Designing a minibinder against bleomycin resistance protein

The binder covers an exposed strand edge of bleomycin resistance protein and the helix beside it, a surface that mixes charged side chains with a few nonpolar ones. Every structure and outcome here reflects a prediction of the interface, and none comes from a laboratory.

Target sequence: MEARLYVYLSYADAPAALEWLQEVGFEIVRRQDGPNDTVVHAEARMGEAVVMLASSDAGYQRPPLVGQSTGQGLYLLVGDVDDFHRRAVAAGGISVIEPEDTEWGSRRSRVLDPQGQEWSAGTYQPGS

Starting binder sequence: NRRRYYKEKAFREEATERAREKNTSDIESVVYEAERDENGDYDPDDSTTTVYFEDGDRRTYRRR

Computed backbone of the complex, before any changes:
Amino acid sequence: MEARLYVYLSYADAPAALEWLQEVGFEIVRRQDGPNDTVVHAEARMGEAVVMLASSDAGYQRPPLVGQSTGQGLYLLVGDVDDFHRRAVAAGGISVIEPEDTEWGSRRSRVLDPQGQEWSAGTYQPGS
Amino acid sequence: NRRRYYKEKAFREEATERAREKNTSDIESVVYEAERDENGDYDPDDSTTTVYFEDGDRRTYRRR
Repeated sequence: MEARLYVYLSYADAPAALEWLQEVGFEIVRRQDGPNDTVVHAEARMGEAVVMLASSDAGYQRPPLVGQSTGQGLYLLVGDVDDFHRRAVAAGGISVIEPEDTEWGSRRSRVLDPQGQEWSAGTYQPGS
Repeated sequence: NRRRYYKEKAFREEATERAREKNTSDIESVVYEAERDENGDYDPDDSTTTVYFEDGDRRTYRRR
């Protein structure tokens, strides 16, 4: 059975999350707004990367994103790690790992977006 | 990318304003969608915005 994996992100302030994503290079391809500045569903794309997200409607307990690690992070394969990191921080993200070369010949960085979601960007192609 | 970001927001806001001129009931939802071209790629200059009103009416606008 074949499958494709897509991330679905839940944000306290989804409109602000979409602005941050656009600043780092994503394009909104679908956005459904509900009442009270909610985003019911959105899809943003950068190349082949697609992110789904919505406003948090918190029907169940989950750990806060800010001040704690969830043990999960997103990885983006990008051609220019330094450019991505610069855009992410300029748009309000916080650098966790400055752009660096790894011992394995790749380049990587890591940021927290303004609402605490971890984003790694690198030149290493996983699963290939 | 910045140009497409501004166009998308401006279009959603314009479509919503035009829809409110036609129906004064509360808005339930506003749905923006970029269109695909003949090759299946998203076209940043071709999109729709549909405004759904709580009275069941809806208005669809297209930007090209």

Each variant is made from the reference, the best design so far, and compared with it. The starting binder is the first reference. Residues belong to the binder unless marked as the target's.

1. Problem: Would the binder bind better or worse after N1S+E8Q? Solution: Neither; predicted binding is similar, and the reference stands. Ser1 forms a backbone hydrogen bond with target Gln22, where Asn1 has no stable contact. In the helix, Gln8 only grazes target Ile28, which Glu8 lies against. Arg2, Tyr5 and Tyr6 gain contacts while Ser29 loses a hydrogen bond, so the changes may cancel.

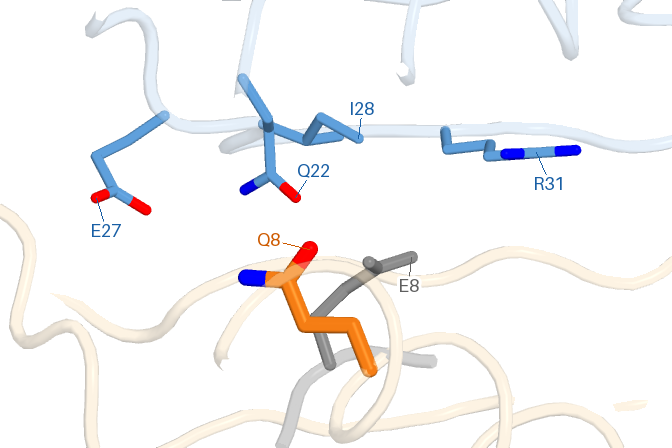
E8Q near target Gln22, Glu27, Ile28 and Arg31, with the old side chain gray, the new one orange and the target's residues blue. Throughout, dashed lines are the polar contacts of just the one model drawn; some don't hold up in repeat predictions, and the text doesn't count them.

2. Problem: Suppose S29N is introduced. What happens to binding? Solution: Predicted binding stays put, and the substitution is left out. At this strand position, serine and asparagine both hydrogen-bond to the backbone of target Asp33, so one small polar side chain apparently stands in for the other.

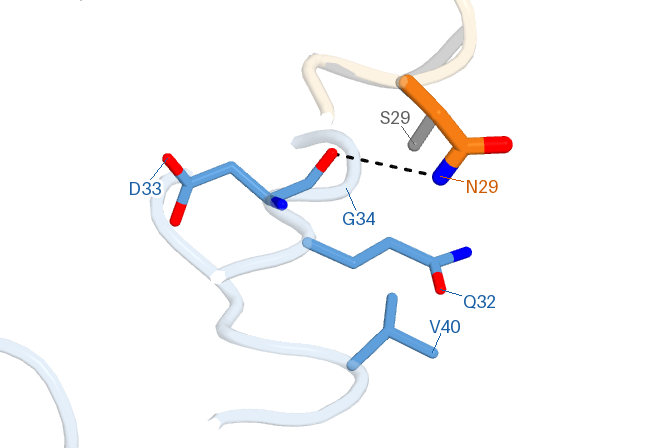
S29N with target Gln32, Asp33, Gly34 and Val40.

3. Problem: Does the A34V variant bind less well than the reference? Solution: No, it is predicted to bind better and becomes the reference. Like alanine, Val34 pairs its backbone with target Val29 and rests against that residue. No new partner appears, but valine offers more nonpolar surface and favors strand geometry, either of which could help.

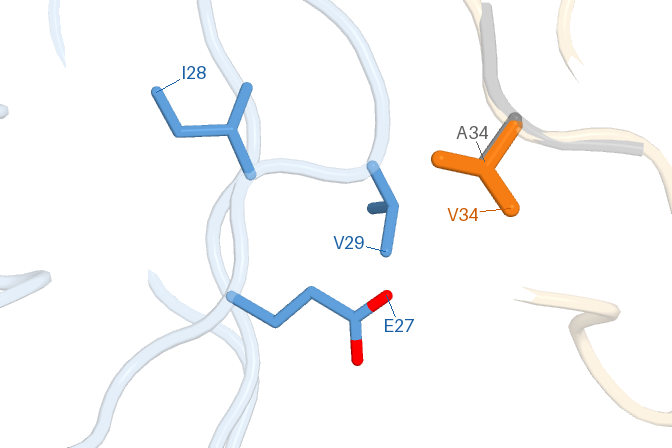
A34V with target Glu27, Ile28 and Val29.

4. Problem: Should N1Q+E33D go into an affinity-maturation round? Solution: No; it is predicted to undermine binding. Position 1 still has no stable contact, and Asp33 in the strand keeps the salt bridge that Glu33 makes with target Arg30. The contacts do not explain the loss, and neither substitution is tested alone.

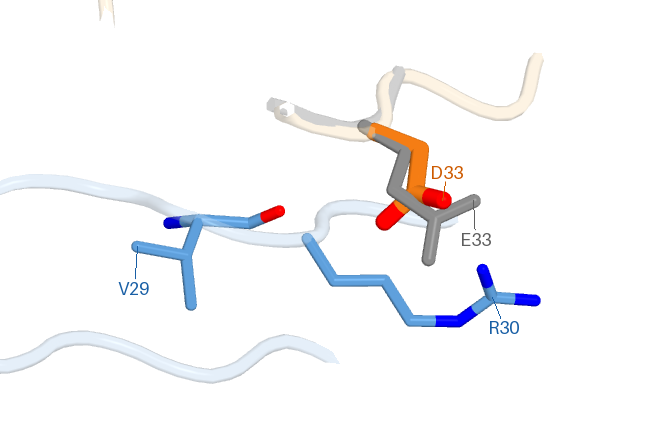
E33D with target Val29 and Arg30.

5. Problem: Would binding be better or worse after R12E+Y42E? Solution: Far worse, by prediction, and the variant is dropped. In the reference, helix residue Arg12 forms a salt bridge with target Asp33, and loop residue Tyr42 lies against target Val29 and Arg45. The variant cannot be placed reliably on the target. Putting an acid near that aspartate and removing an aromatic ring could both contribute.

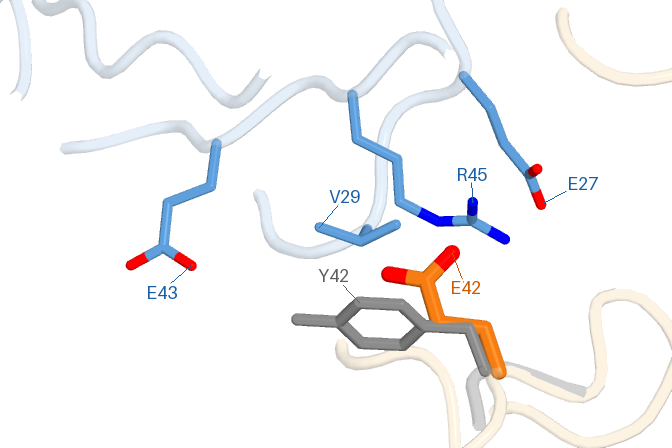
Y42E, with the variant overlaid on the earlier design's pose, near target Glu27, Val29, Glu43 and Arg45.

6. Problem: What happens to binding if R12Y is introduced alone? Solution: Predicted binding falls sharply, so Arg12 stays. Tyrosine touches and hydrogen-bonds to target Asp33, but loses the salt bridge and the packing against target Arg31. Those interactions seem to outweigh any repulsion between the two arginines.

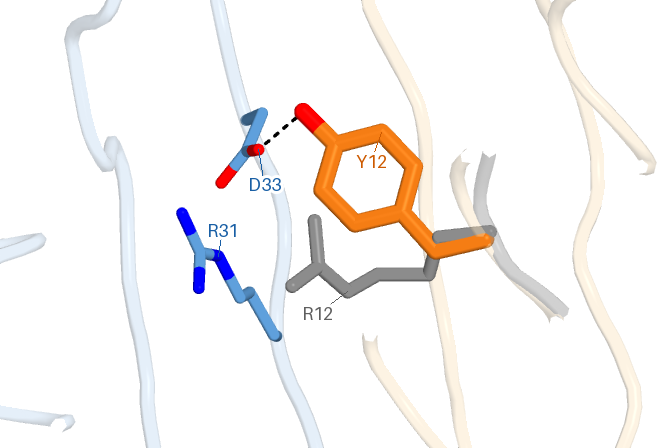
R12Y with target Arg31 and Asp33.

7. Problem: With Val34 now present, does the N1S+E8Q variant bind less well than the reference? Solution: No, it is predicted to bind better, and both substitutions are carried forward. The previously unengaged position 1 makes backbone hydrogen bonds to target Gln22 and Glu27. Gln8 gives up the hydrogen bond that Glu8 makes to target Gln22 in this reference, and only brushes target Ile28.

Along the helix, Arg2 gains a salt bridge with target Glu23, Tyr5 meets target Ile28 and Tyr6 hydrogen-bonds to target Glu19, while Ser29 and Phe-sized Tyr32 each lose a contact on the strand. A better-seated helix may explain the gain. The same pair is neutral in variant 1, so its value appears to depend on the background.

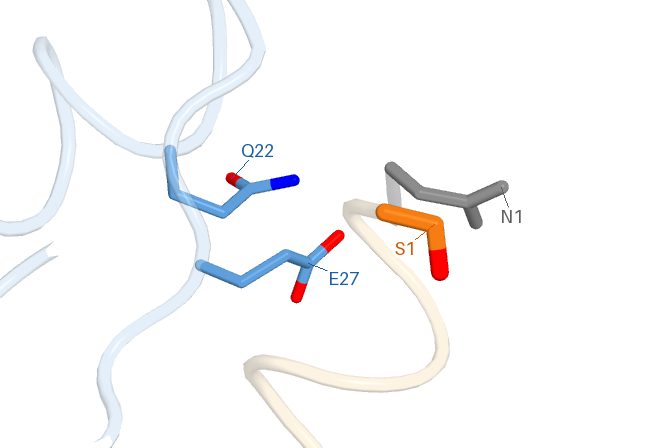
N1S with target Gln22 and Glu27.

8. Problem: Should Y5L go into a maturation round? Solution: No; it lowers predicted binding. From the binder's helix, Tyr5 spans target Glu19, Gln22 and Ile28, whereas leucine reaches only the first two. Ser1 and Tyr6 also lose a hydrogen bond each, suggesting that the large ring helps seat its neighbors.

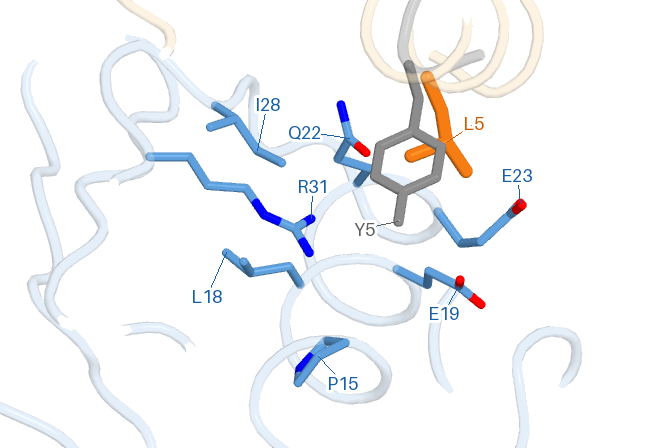
Y5L with target Pro15, Leu18, Glu19, Gln22, Glu23, Ile28 and Arg31.

9. Problem: Would binding be better or worse after Y6F+E33H? Solution: Neither; it should be similar in the prediction, and the reference stands. Lacking a hydroxyl, Phe6 loses the hydrogen bond to target Glu19. His33 leans on target Arg30 in place of a salt bridge, and Gln8 gains a hydrogen bond to the backbone of target Ile28. Both lost interactions seem dispensable, though the new ones may compensate.

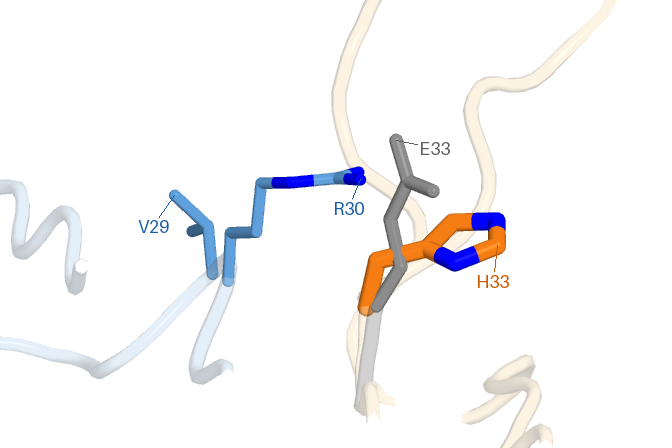
E33H with target Val29 and Arg30.

10. Problem: Suppose R12M is introduced. What happens to binding? Solution: Predicted binding decreases, and Arg12 stays. Methionine lies against target Arg31 and Asp33, and contacts shift around Ser1, Arg2 and Tyr5. Like tyrosine, it cannot form the salt bridge, which points to positive charge as the useful feature here.

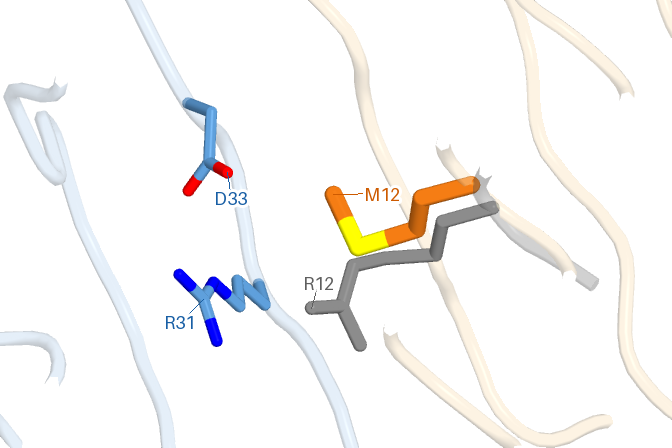
R12M with target Arg31 and Asp33.

11. Problem: Does the Y32H variant bind less well than the reference? Solution: No, it is predicted to bind about as well, and it is not adopted. Either residue pairs with target Arg31 through the strand backbone, which needs no particular ring. Gln8 again gains its hydrogen bond to target Ile28, without evident benefit.

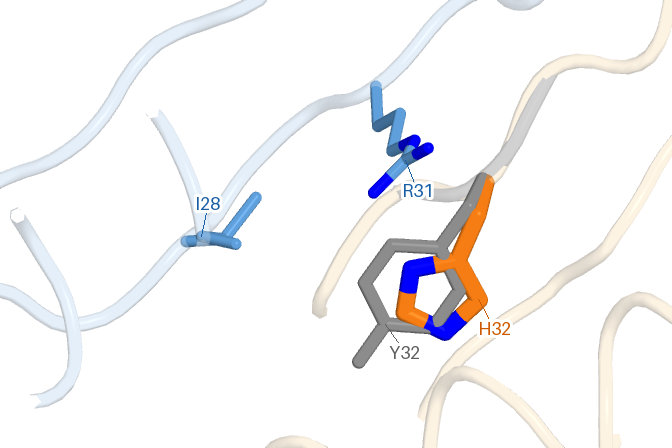
Y32H with target Ile28 and Arg31.

12. Problem: Should R4T+Y5I go into a maturation round? Solution: No; the pair weakens predicted binding. Thr4 loses the salt bridge from Arg4 to target Glu27 and hardly reaches target Gln22. Ile5 touches target Glu19, Gln22 and Glu23 but, like leucine, misses target Ile28. Ser1 and Tyr6 lose hydrogen bonds, although Gln8 and Tyr32 gain contacts. Either substitution could be responsible.

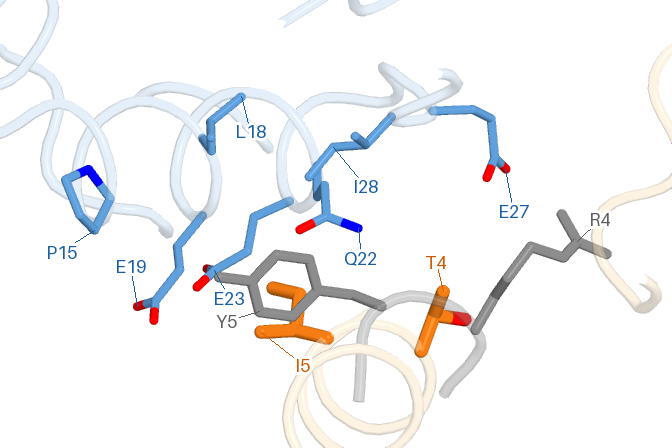
R4T+Y5I with target Pro15, Leu18, Glu19, Gln22, Glu23, Glu27 and Ile28.

13. Problem: Would binding be better or worse after Q8Y+Y42M? Solution: Predicted binding is much worse, and neither is kept. Tyr8 adds packing against target Ile28 and Arg31 and a hydrogen bond to the latter, while Met42 still meets target Val29 and Arg45. However, Tyr5 loses target Ile28, and Ser1 and Tyr6 lose hydrogen bonds. The new ring may displace the helix, or methionine may replace Tyr42 poorly.

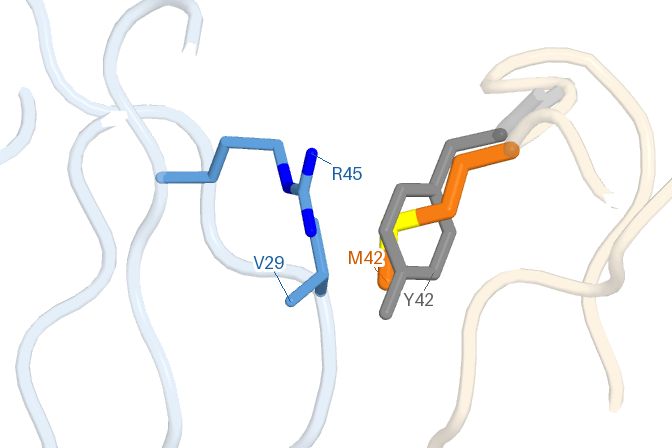
Y42M with target Val29 and Arg45.

14. Problem: What happens to binding if R2V+V31A is introduced? Solution: Predicted binding decreases, so the reference stands. Val2 loses the salt bridge to target Glu23 and finds no stable partner. Ala31 still touches target Gln32, but with a smaller side chain less suited to a strand. The two effects cannot be separated.

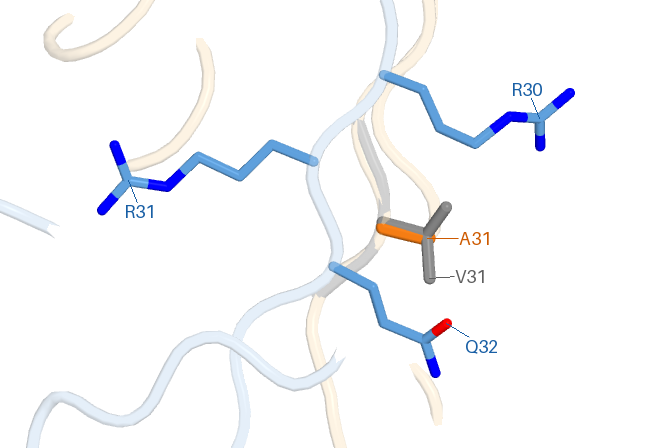
V31A with target Arg30, Arg31 and Gln32.

15. Problem: Does the V31T+Y42F variant bind less well than the reference? Solution: Yes, less well by prediction, and it is set aside. Thr31 still meets target Gln32, and Phe42 still meets target Val29 and Arg45. A backbone hydrogen bond to target Gln22 passes from Ser1 to Arg2. One hydroxyl is added and another removed, but the contacts do not show which matters.

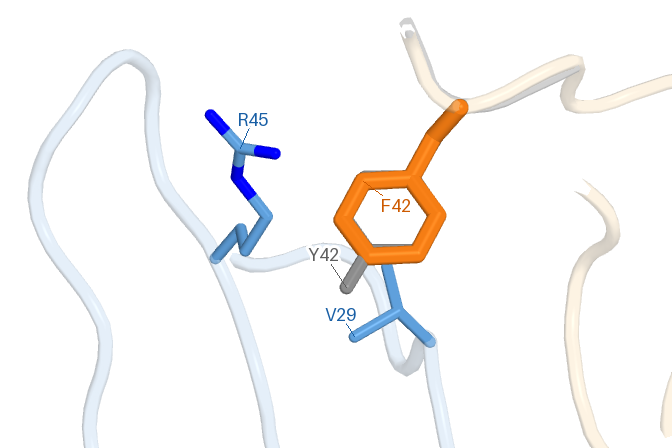
Y42F with target Val29 and Arg45.

16. Problem: Should Y42D go into a maturation round? Solution: No; it is predicted to undermine binding. Asp42 keeps contact with target Val29 and makes a salt bridge with target Arg45. Farther away, Ser1 and Arg2 lose interactions as Tyr5 gains some. Tyrosine's broad, hydroxyl-bearing ring may suit this patch better than a complementary charge does.

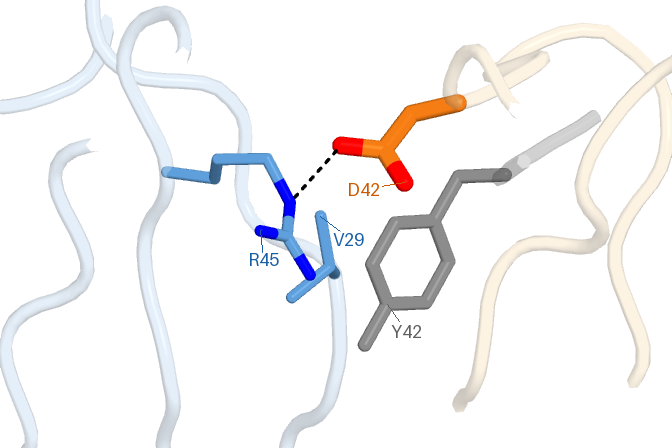
Y42D with target Val29 and Arg45.

17. Problem: Would binding be better or worse after S29L+Y32F? Solution: Better, by prediction, and this variant becomes the reference. Ser29 only skims the target, whereas Leu29 settles against target Gln32 and Val40. Phe32 keeps the backbone pairing with target Arg31 and also packs against it. Added nonpolar contact along the strand plausibly outweighs the lost bond from Ser1 to target Gln22, though neither substitution can be credited alone.

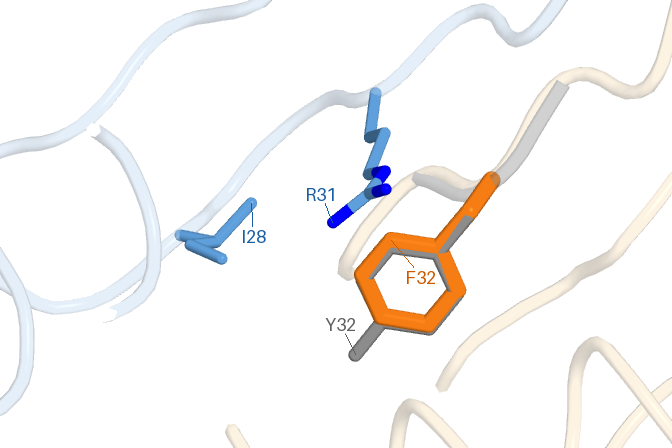
Y32F with target Ile28 and Arg31.

18. Problem: Suppose V30T+V34L is introduced. What happens to binding? Solution: Predicted binding decreases, and the reference stands. Thr30 keeps the backbone pairing with target Asp33. Leu34 keeps its hold on target Val29 and also reaches target Glu27 and Ile28. Yet Ser1 loses its bond to target Glu27, and Arg36 approaches the like-charged target Arg45. Leucine may be too bulky, or threonine too polar.

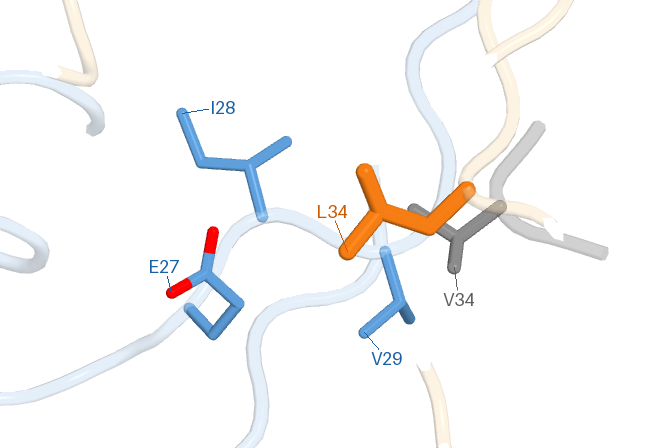
V30T+V34L, shown at V34L only, with target Glu27, Ile28 and Val29.

The best design overall is variant 17, carrying N1S+E8Q+S29L+Y32F+A34V. It is predicted to bind far better than the starting binder, with a confidently modelled interface.

Final binder sequence: SRRRYYKQKAFREEATERAREKNTSDIELVVFEVERDENGDYDPDDSTTTVYFEDGDRRTYRRR

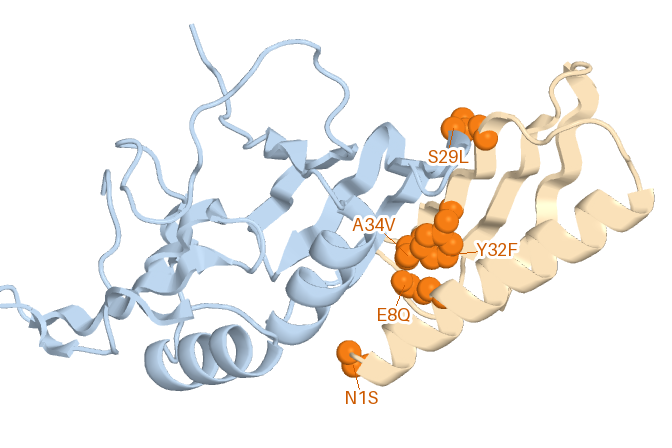
The whole final complex, with the target pale blue, the binder pale orange and the side chains that differ from the start as orange spheres.

Against this target, the predictions favor a strand whose positions 30, 32 and 34 pair through the backbone with target Asp33, Arg31 and Val29. They favor nonpolar side chains along it: valine at 34 and, as a pair, Leu29 and Phe32. Val30 and Val31 are worth keeping, though they are replaced only alongside other substitutions.

On the helix, they favor Arg12 facing target Asp33 and Tyr5 reaching target Ile28. Ser1 and Gln8 help together once Val34 is present, and Arg2 and Arg4 complement target Glu23 and Glu27. In the loop, they favor Tyr42 over target Val29 and Arg45. Positions 6 and 33 look more tolerant. The changes to avoid are removing the positive charge at 12, shrinking position 5 to an aliphatic side chain and putting an acid at 42, and extra bulk at 8 or beyond valine at 34 calls for caution.